Target: HIT domain-containing protein from a Xanthomonadales bacterium.

Target sequence: MTTITINPKLKADTFELGQLNGQTLLLMKNSLVPWFIVLPNTHETELFKLDKSERAKLDKNIDLLSGFLVNHFKTEKLNIATIGNIVSQMHVHIIGRCVDDPFWPGVVWGQAKKTEYKKEEVERMIQLLSHEFTNHFCKALL

Starting nanobody (VHH), numbered sequentially along the chain: DVQLQASGGGSVQAGGSLRLSCVASQNLSDFKVFGWYRQVPGSQRERVALIYSDDTEYAGSVEGRFTISRDNAKNSIYLQMNNLKPEDSAVYYCRASYWPSYWGQGTQVTVSS

The two are predicted to dock like this:
């Protein structure tokens, strides 16, 4: 059994929404784009070393979140990446992009542009995830 | 649902000014990004100006001539267009976003030489 602790920088930069199929689901503190991060239950830092069972859960979660973004946020393009140069803990970004988002056509990383979520907006995100993924999503305790 | 009502278009001679207005049916605080876009028939819609938080951004072709602003008390977004040129002629659309995007109906701006 693998127990993970959320890296301090990830914890500072995100809201912890809960768990999706047993993996941690985070929301980046930048409301300009819908920006999720998924943390697999692993101490491995590279995807190719990830246990097959855990990798299958990660793949499923990427697909679920991609569909959620397309269906609920009119996402036109997904950006999916893992970038471990600052935070080595394995974490996968799943980001909904539109041609009219403030970052288009560039990437969202390394940009100063941000807006904050209101508390109720994060709560509505949790409700939407709970409704969409009734048997797969467990919300975080506050 | 959210409604955006754009107005203020019209005809002006080159060098003139117009002020476009966009009134939202909800408090502006419910959105994250506001913008003005324009489109000439047969072309892609062009981003003209954005406002979010304390920041504004402009297309290079309008920078220094156009100013986007908002008035939260009136639920309104404005585009002040100064020193207008014939190439500024287009249908102008306002936009408000907090996923999904909401678009106003267009308002025609025509600049004659």
């Amino acid at each position: 059994m693998t127990t993970i602790t959320i890296n301090p920088k990830l914890k500072a930069d995100t809201f912890e929404l809960g768990q999706l199929n047993g993996q941690t689901l985070l929301l980046m503190k930048n409301s300009l784009v819908p920006w999720f991060i998924v943390l697999p239950n692993t101490h491995e830092t590279e995807l190719f070393k990830l246990d097959k069972s855990e990798r299958a859960k990660l793949d499923k979660n990427i697909d679920l979140l991609s569909g959620f973004l397309v269906n609920h946020f009119k996402t036109e393009k997904l950006n999916i990446a893992t970038i471990g140069n600052i935070v080595s803990q394995m974490h996968v970004h799943i980001i909904g992009r539109c041609v009219d988002d403030p970052f288009w056509p560039g990437v969202v990383w390394g940009q100063a542009k941000k807006t904050e979520y209101k508390k109720e907006e994060v709560e509505r995100m949790i409700q939407l995830l709970s409704h969409e993924f009734t048997n797969h999503f467990c919300k975080a305790l506050l | 649902d959210v409604q955006l009502q754009a107005s203020g278009g019209g005809s002006v001679q080159a060098g003139g000014s117009l002020r476009l207005s966009c009134v939202a049916s909800q408090n502006l605080s419910d959105f994250k990004v506001f913008g003005w876009y324009r489109q000439v028939p047969g072309s892609q819609r062009e981003r003209v100006a954005l406002i979010y938080s304390d920041d504004t951004e402009y297309a290079g072709s309008v920078e220094g001539r156009f100013t986007i602003s908002r008035d939260n008390a009136k639920n309104s977004i404005y585009l002040q267009m100064n020193n207008l040129k014939p190439e500024d002629s287009a249908v102008y659309y306002c936009r408000a976003s907090y996923w999904p995007s909401y678009w106003g109906q267009g308002t025609q701006v025509t600049v004659s030489s």

All structures and outcomes here were computed, and none was tested experimentally.

## Variant 1: Glu57Lys

Binder Glu57, in CDR2, formed a salt bridge with target Lys113. With lysine there, the nanobody was less likely to bind, by the model. No reliable pose emerged, plausibly because an attraction had become a repulsion between positive charges. The starting design remained the current lead.

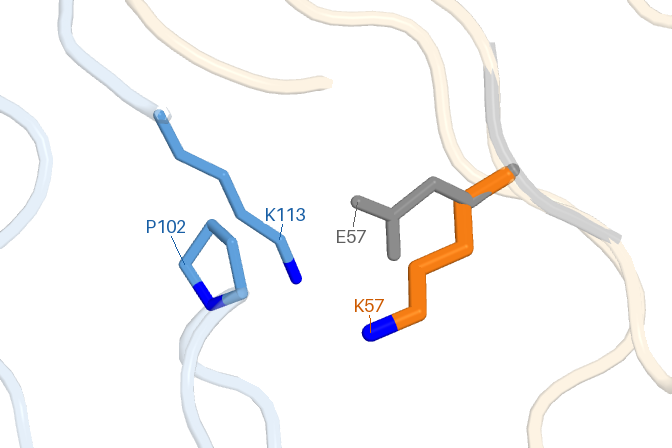
Glu57Lys laid onto the earlier pose near target Pro102 and Lys113, with the old side chain gray, the new one orange and target residues blue. Here and below, any dashes link polar atoms that lie close in one sampled model; some don't hold up in repeat predictions, and the text doesn't count them.

## Variant 2: Tyr52Phe

Binder Tyr52, also in CDR2, rested against target Leu32 and Lys113. Removing its hydroxyl brought a predicted loss, and the substitution was dropped. The model could not place the variant with confidence. The hydroxyl may suit this partly polar surface, although the contacts did not establish a role for it.

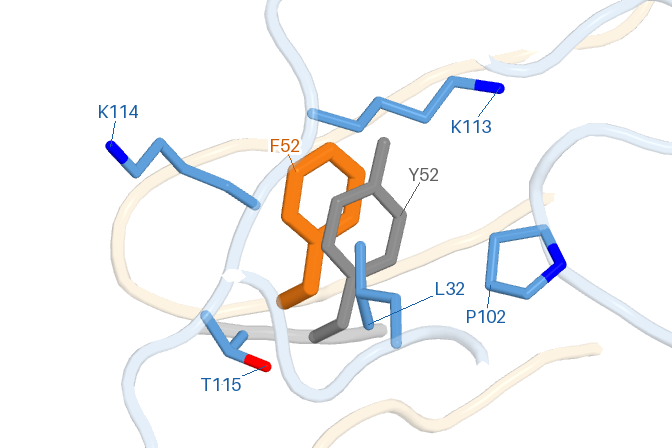
Tyr52Phe among target Leu32, Pro102, Lys113, Lys114 and Thr115.

## Variant 3: Tyr52Glu + Ser101Thr

This variant replaced the same tyrosine along with CDR3 Ser101, which hydrogen-bonded to target Asp100. The predicted loss was large, and neither substitution was kept. The pose was again uncertain. Glutamate probably replaced the ring's packing poorly, but threonine's added bulk could also have contributed.

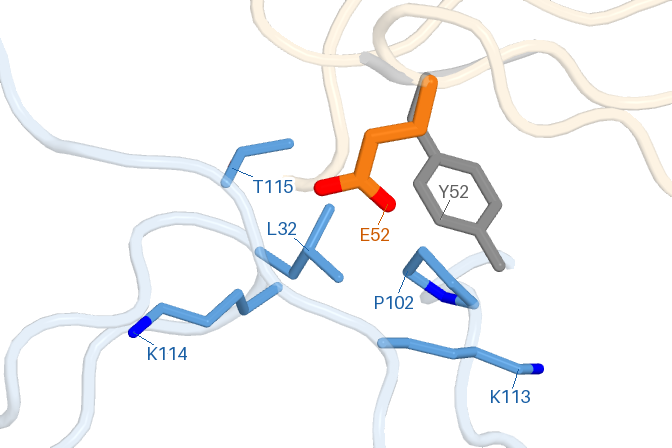
Tyr52Glu laid onto the earlier pose near target Leu32, Pro102 and Lys113.

## Variant 4: Val33Ile

In CDR1, binder Val33 lay against target Pro102. Lengthening it left the prediction essentially unchanged, so valine stayed. Isoleucine reached target Leu32 as well, while binder Trp99 lost its packing on target Tyr117, and the two effects may have cancelled.

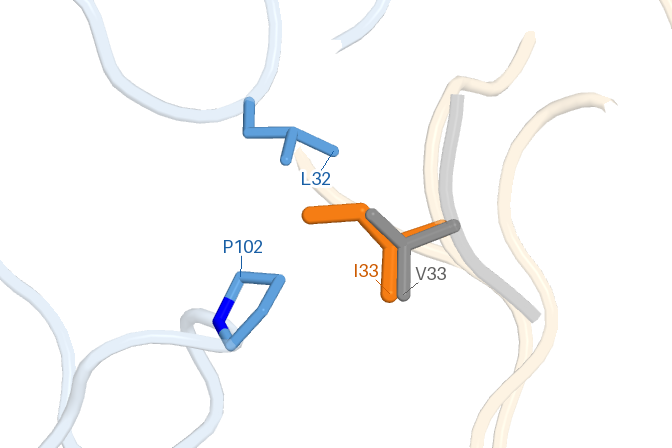
Val33Ile beside target Leu32 and Pro102.

## Variant 5: Tyr52Phe + Ser101Asp

Both binder positions changed again: Tyr52, against target Leu32 and Lys113, and Ser101, hydrogen-bonded to target Asp100. The model judged the pair less likely to bind, and it was set aside. No dependable pose was found. An aspartate might repel target Asp100, but Tyr52Phe alone had already given a predicted loss.

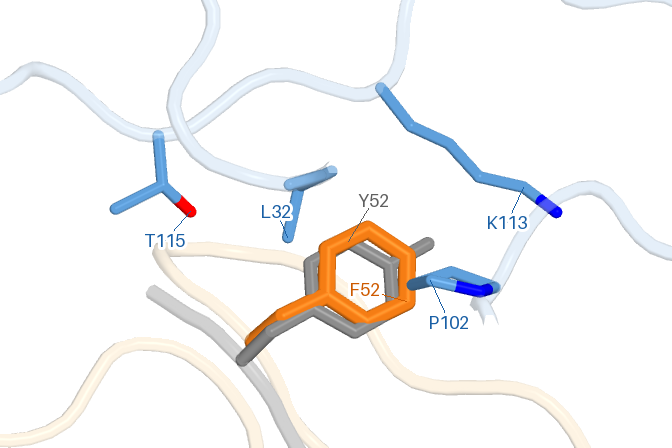
Tyr52Phe near target Leu32, Pro102, Lys113 and Thr115.

## Variant 6: Ser29Asp + Ser53Gly

Binder Ser29, in CDR1, hydrogen-bonded through its backbone to target Lys118, while Ser53, in CDR2, only grazed target Lys114 and Thr115. Together the substitutions gave a large predicted gain, and this variant became the current lead.

Asp29 kept the backbone bond, and Gly53 just brushed Thr115. Binder Glu57 added packing on target Lys113, while framework Tyr37 lost its packing on target Asp100. Aspartate may complement the nearby lysine, or glycine may let CDR2 settle more comfortably, but neither was tested alone.

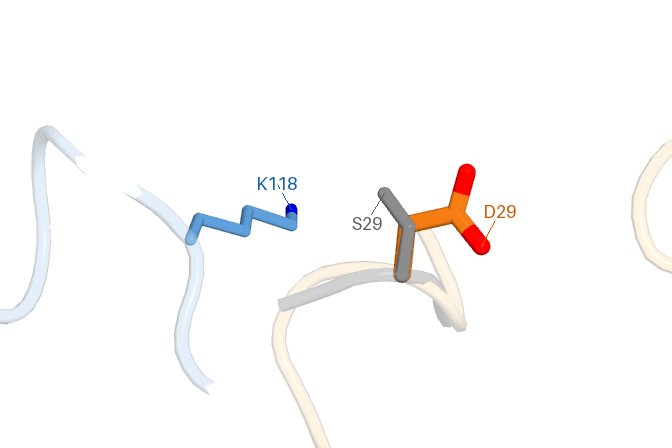
Ser29Asp next to target Lys118.

## Variant 7: Val33Ile

Binder Val33, still against target Pro102, was lengthened in the new background. This time the result was a predicted loss, and valine was retained. Isoleucine again touched both Leu32 and Pro102 of the target. The contacts did not explain the decline, but in neither background did the longer reach help.

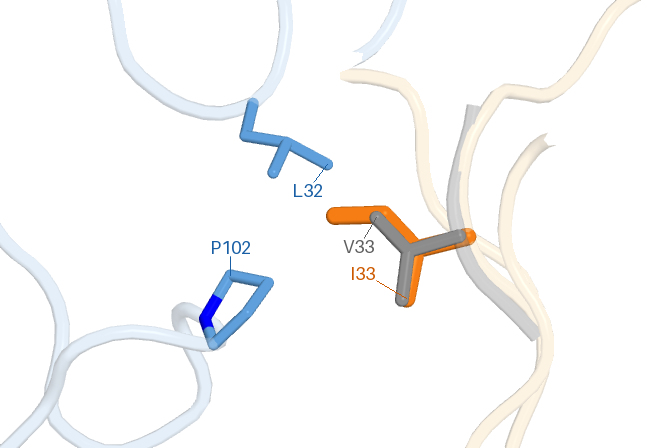
Val33Ile with target Leu32 and Pro102.

## Variant 8: Pro100Thr

Binder Pro100, in CDR3, leaned on target Lys74. Threonine made the nanobody much more likely to bind, by the model, and was carried into the current lead.

Thr100 made only glancing contact with target His72, Phe73 and Lys74. Its neighbor Trp99 gained packing on target Met125 and lost it on Ser31. Binder Arg95 lost a salt bridge to target Asp100, and binder Glu57 its packing on Lys113. Removing proline's backbone constraint may have let CDR3 seat its tryptophan better.

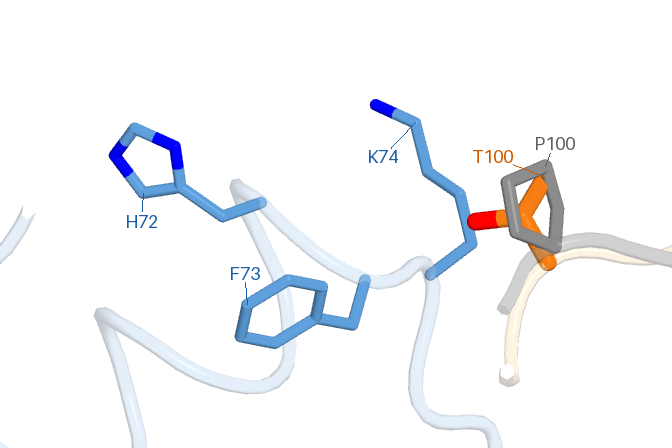
Pro100Thr near target His72, Phe73 and Lys74.

## Variant 9: Val33Asp + Trp99Phe

Binder Val33 touched target Pro102. Binder Trp99 hydrogen-bonded to the backbone of target Ser31 and nestled among target Val33, Pro34, Phe73, Tyr117 and Met125. Replacing both made no appreciable predicted difference, and the current lead stood.

Asp33 packed on target Leu32 and Pro102. Phe99 gave up the hydrogen bond and Met125 but kept the other contacts, adding packing on Ser31 and Leu32. In the framework, Tyr37 gained a hydrogen bond to the target's Asp100 backbone, while Arg47 traded its bond there for one to Pro102. A smaller aromatic ring seemed adequate, though these shifts could have masked a cost.

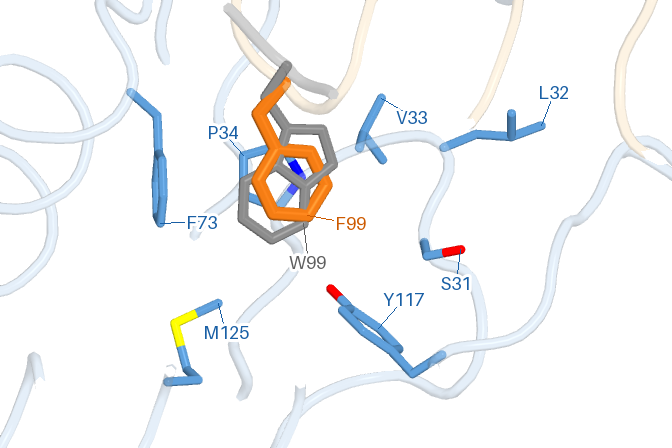
Trp99Phe amid target Ser31, Leu32, Val33, Pro34, Phe73, Tyr117 and Met125.

## Variant 10: Asp29Ile

Binder Asp29 held target Lys118 through a backbone hydrogen bond. With isoleucine, the design was about as likely to bind, by the model, and aspartate stayed. The bond survived, and binder Glu57 regained packing on target Lys113. The charge at position 29 thus appeared dispensable, hinting that Gly53 mattered more in variant 6.

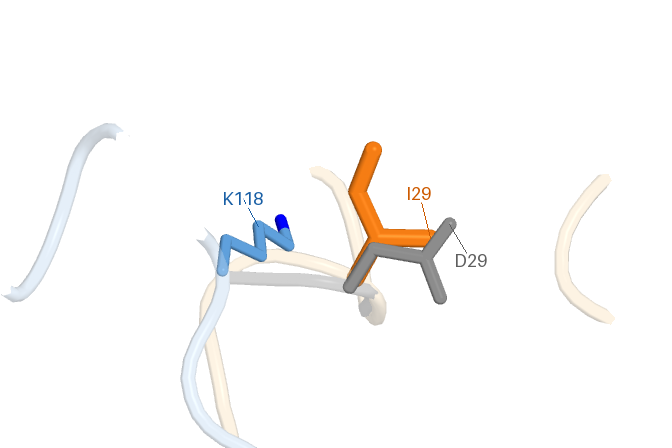
Asp29Ile next to target Lys118.

## Variant 11: Gly53Arg

Binder Gly53 had only faint contact with target Thr115. A predicted loss followed the change to arginine, which was not adopted. Arg53 packed on Thr115 and formed a salt bridge with target Glu116, but binder Asp29 lost its bond to target Lys118. Accommodating the long side chain may have shifted the nanobody, costing more than the salt bridge returned.

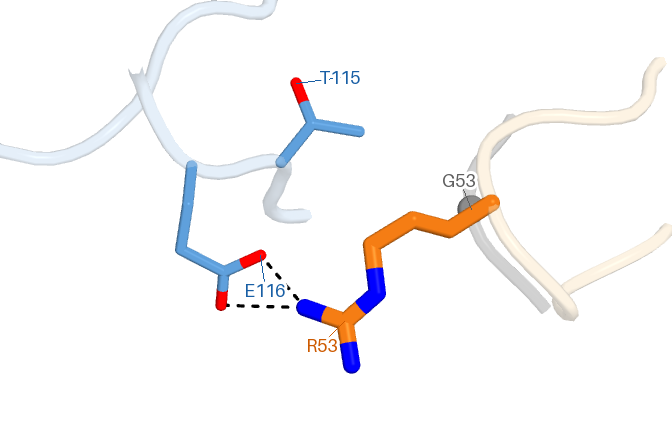
Gly53Arg beside target Thr115 and Glu116.

## Variant 12: Tyr52Leu + Glu57Pro

In the current lead, binder Tyr52 spanned target Leu32, Pro102, Lys113 and Thr115, and Glu57 paired with Lys113. The double substitution was far less likely to bind, by the model, and was discarded.

Leu52 reached only Pro102 and Lys113, and Pro57 made no lasting contact. Binder Val33 and Leu50 came off target Pro102, and binder Arg47 lost its bond to the target's Asp100 backbone, although binder Ser101 gained one to that residue. A smaller side chain, a missing charge and a stiffened backbone could each have loosened this region.

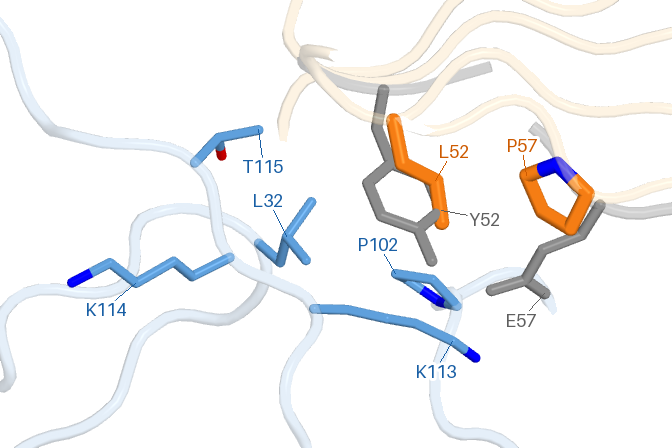
Tyr52Leu + Glu57Pro near target Leu32, Pro102, Lys113 and Thr115.

## Variant 13: Tyr98Phe + Thr100Val

In CDR3, Tyr98 packed against and hydrogen-bonded to target Glu121, while Thr100 skimmed target His72, Phe73 and Lys74. The pair produced a predicted gain and became the current lead.

Phe98 lost the hydrogen bond but packed on target Tyr117 as well as Glu121, and Val100 settled against Phe73. Both substitutions removed a hydroxyl, which probably suited these aromatic neighbors, though their contributions were not separated.

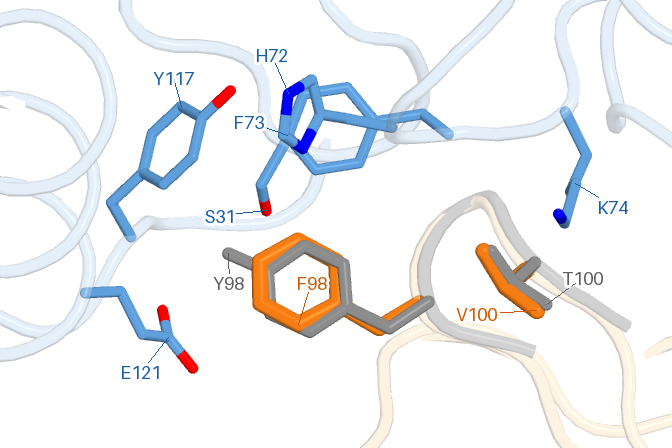
Tyr98Phe + Thr100Val near target Phe73, Tyr117 and Glu121.

## Variant 14: Glu57Trp

Binder Glu57 still formed its salt bridge with target Lys113. Tryptophan made binding less likely in the model, so glutamate was kept. The new ring found no stable contact with the target, apparently leaving nothing to replace the charge pair.

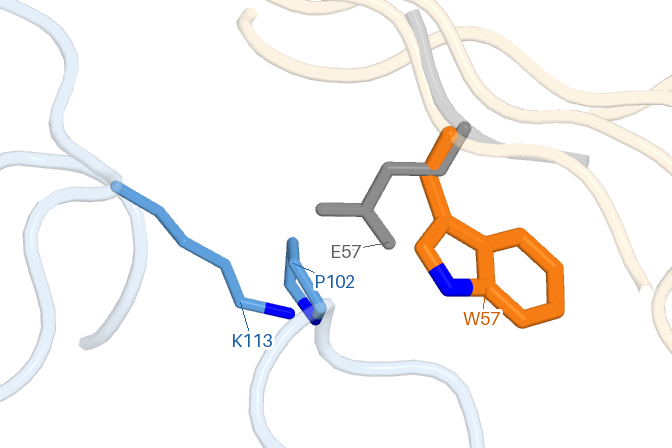
Glu57Trp near target Pro102 and Lys113.

## Variant 15: Phe98Ser + Val100Trp

Binder Phe98 lay on target Tyr117 and Glu121, and binder Val100 on target Phe73. Changing both caused a large predicted loss, leaving the current lead in place.

Ser98 had no consistent contact. Trp100 packed on target His72 and Phe73 and hydrogen-bonded to the His72 backbone, and binder Arg47 and Arg95 gained polar contacts. However, binder Trp99 lost its bond to target Ser31 and its packing on target Val33. The missing ring at 98, the bulk at 100, or both may have unseated it.

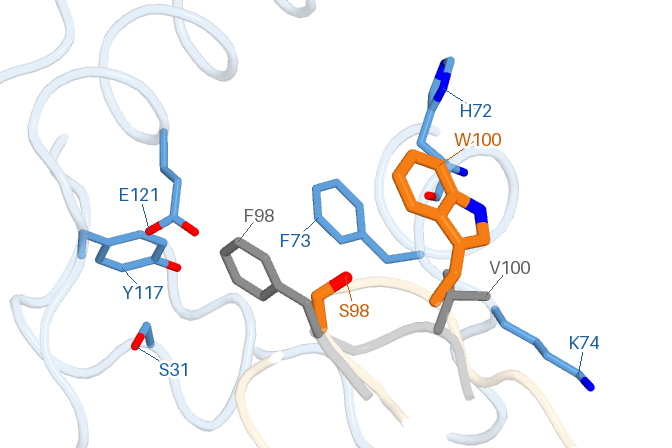
Phe98Ser + Val100Trp near target Ser31, His72, Phe73, Tyr117 and Glu121.

## Final design and target preferences

Variant 13 was the best overall, carrying Ser29Asp + Ser53Gly + Tyr98Phe + Pro100Val. It had a confidently modelled interface and was much more likely to bind than the starting design, by the model.

Final sequence: DVQLQASGGGSVQAGGSLRLSCVASQNLDDFKVFGWYRQVPGSQRERVALIYGDDTEYAGSVEGRFTISRDNAKNSIYLQMNNLKPEDSAVYYCRASFWVSYWGQGTQVTVSS

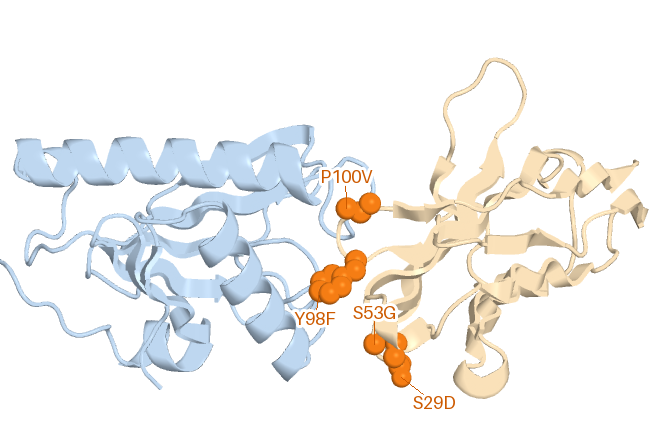
The final complex, with the target pale blue, the binder pale orange and side chains that differ from the start as orange spheres.

The predictions favored a hydrophobic CDR3: phenylalanine at 98 against target Tyr117 and Glu121, an aromatic at 99 among target Val33, Pro34 and Phe73, and a compact residue such as valine at 100. In CDR2 they favored tyrosine at 52, glycine at 53 and glutamate at 57 facing target Lys113. Position 29 bonded through its backbone and tolerated different side chains.

Binder Lys32 paired with target Glu121, Leu50 packed on target Pro102, and Tyr37, Arg47, Arg95 and Trp103 met target Asp100. These were never varied, so their preferences remained unknown.

The predictions argued against replacing binder Tyr52 or Glu57, enlarging Val33, putting arginine at 53, restoring proline at 100, or combining a small residue at 98 with a bulky one at 100. New contacts tended not to help when established ones were lost in exchange.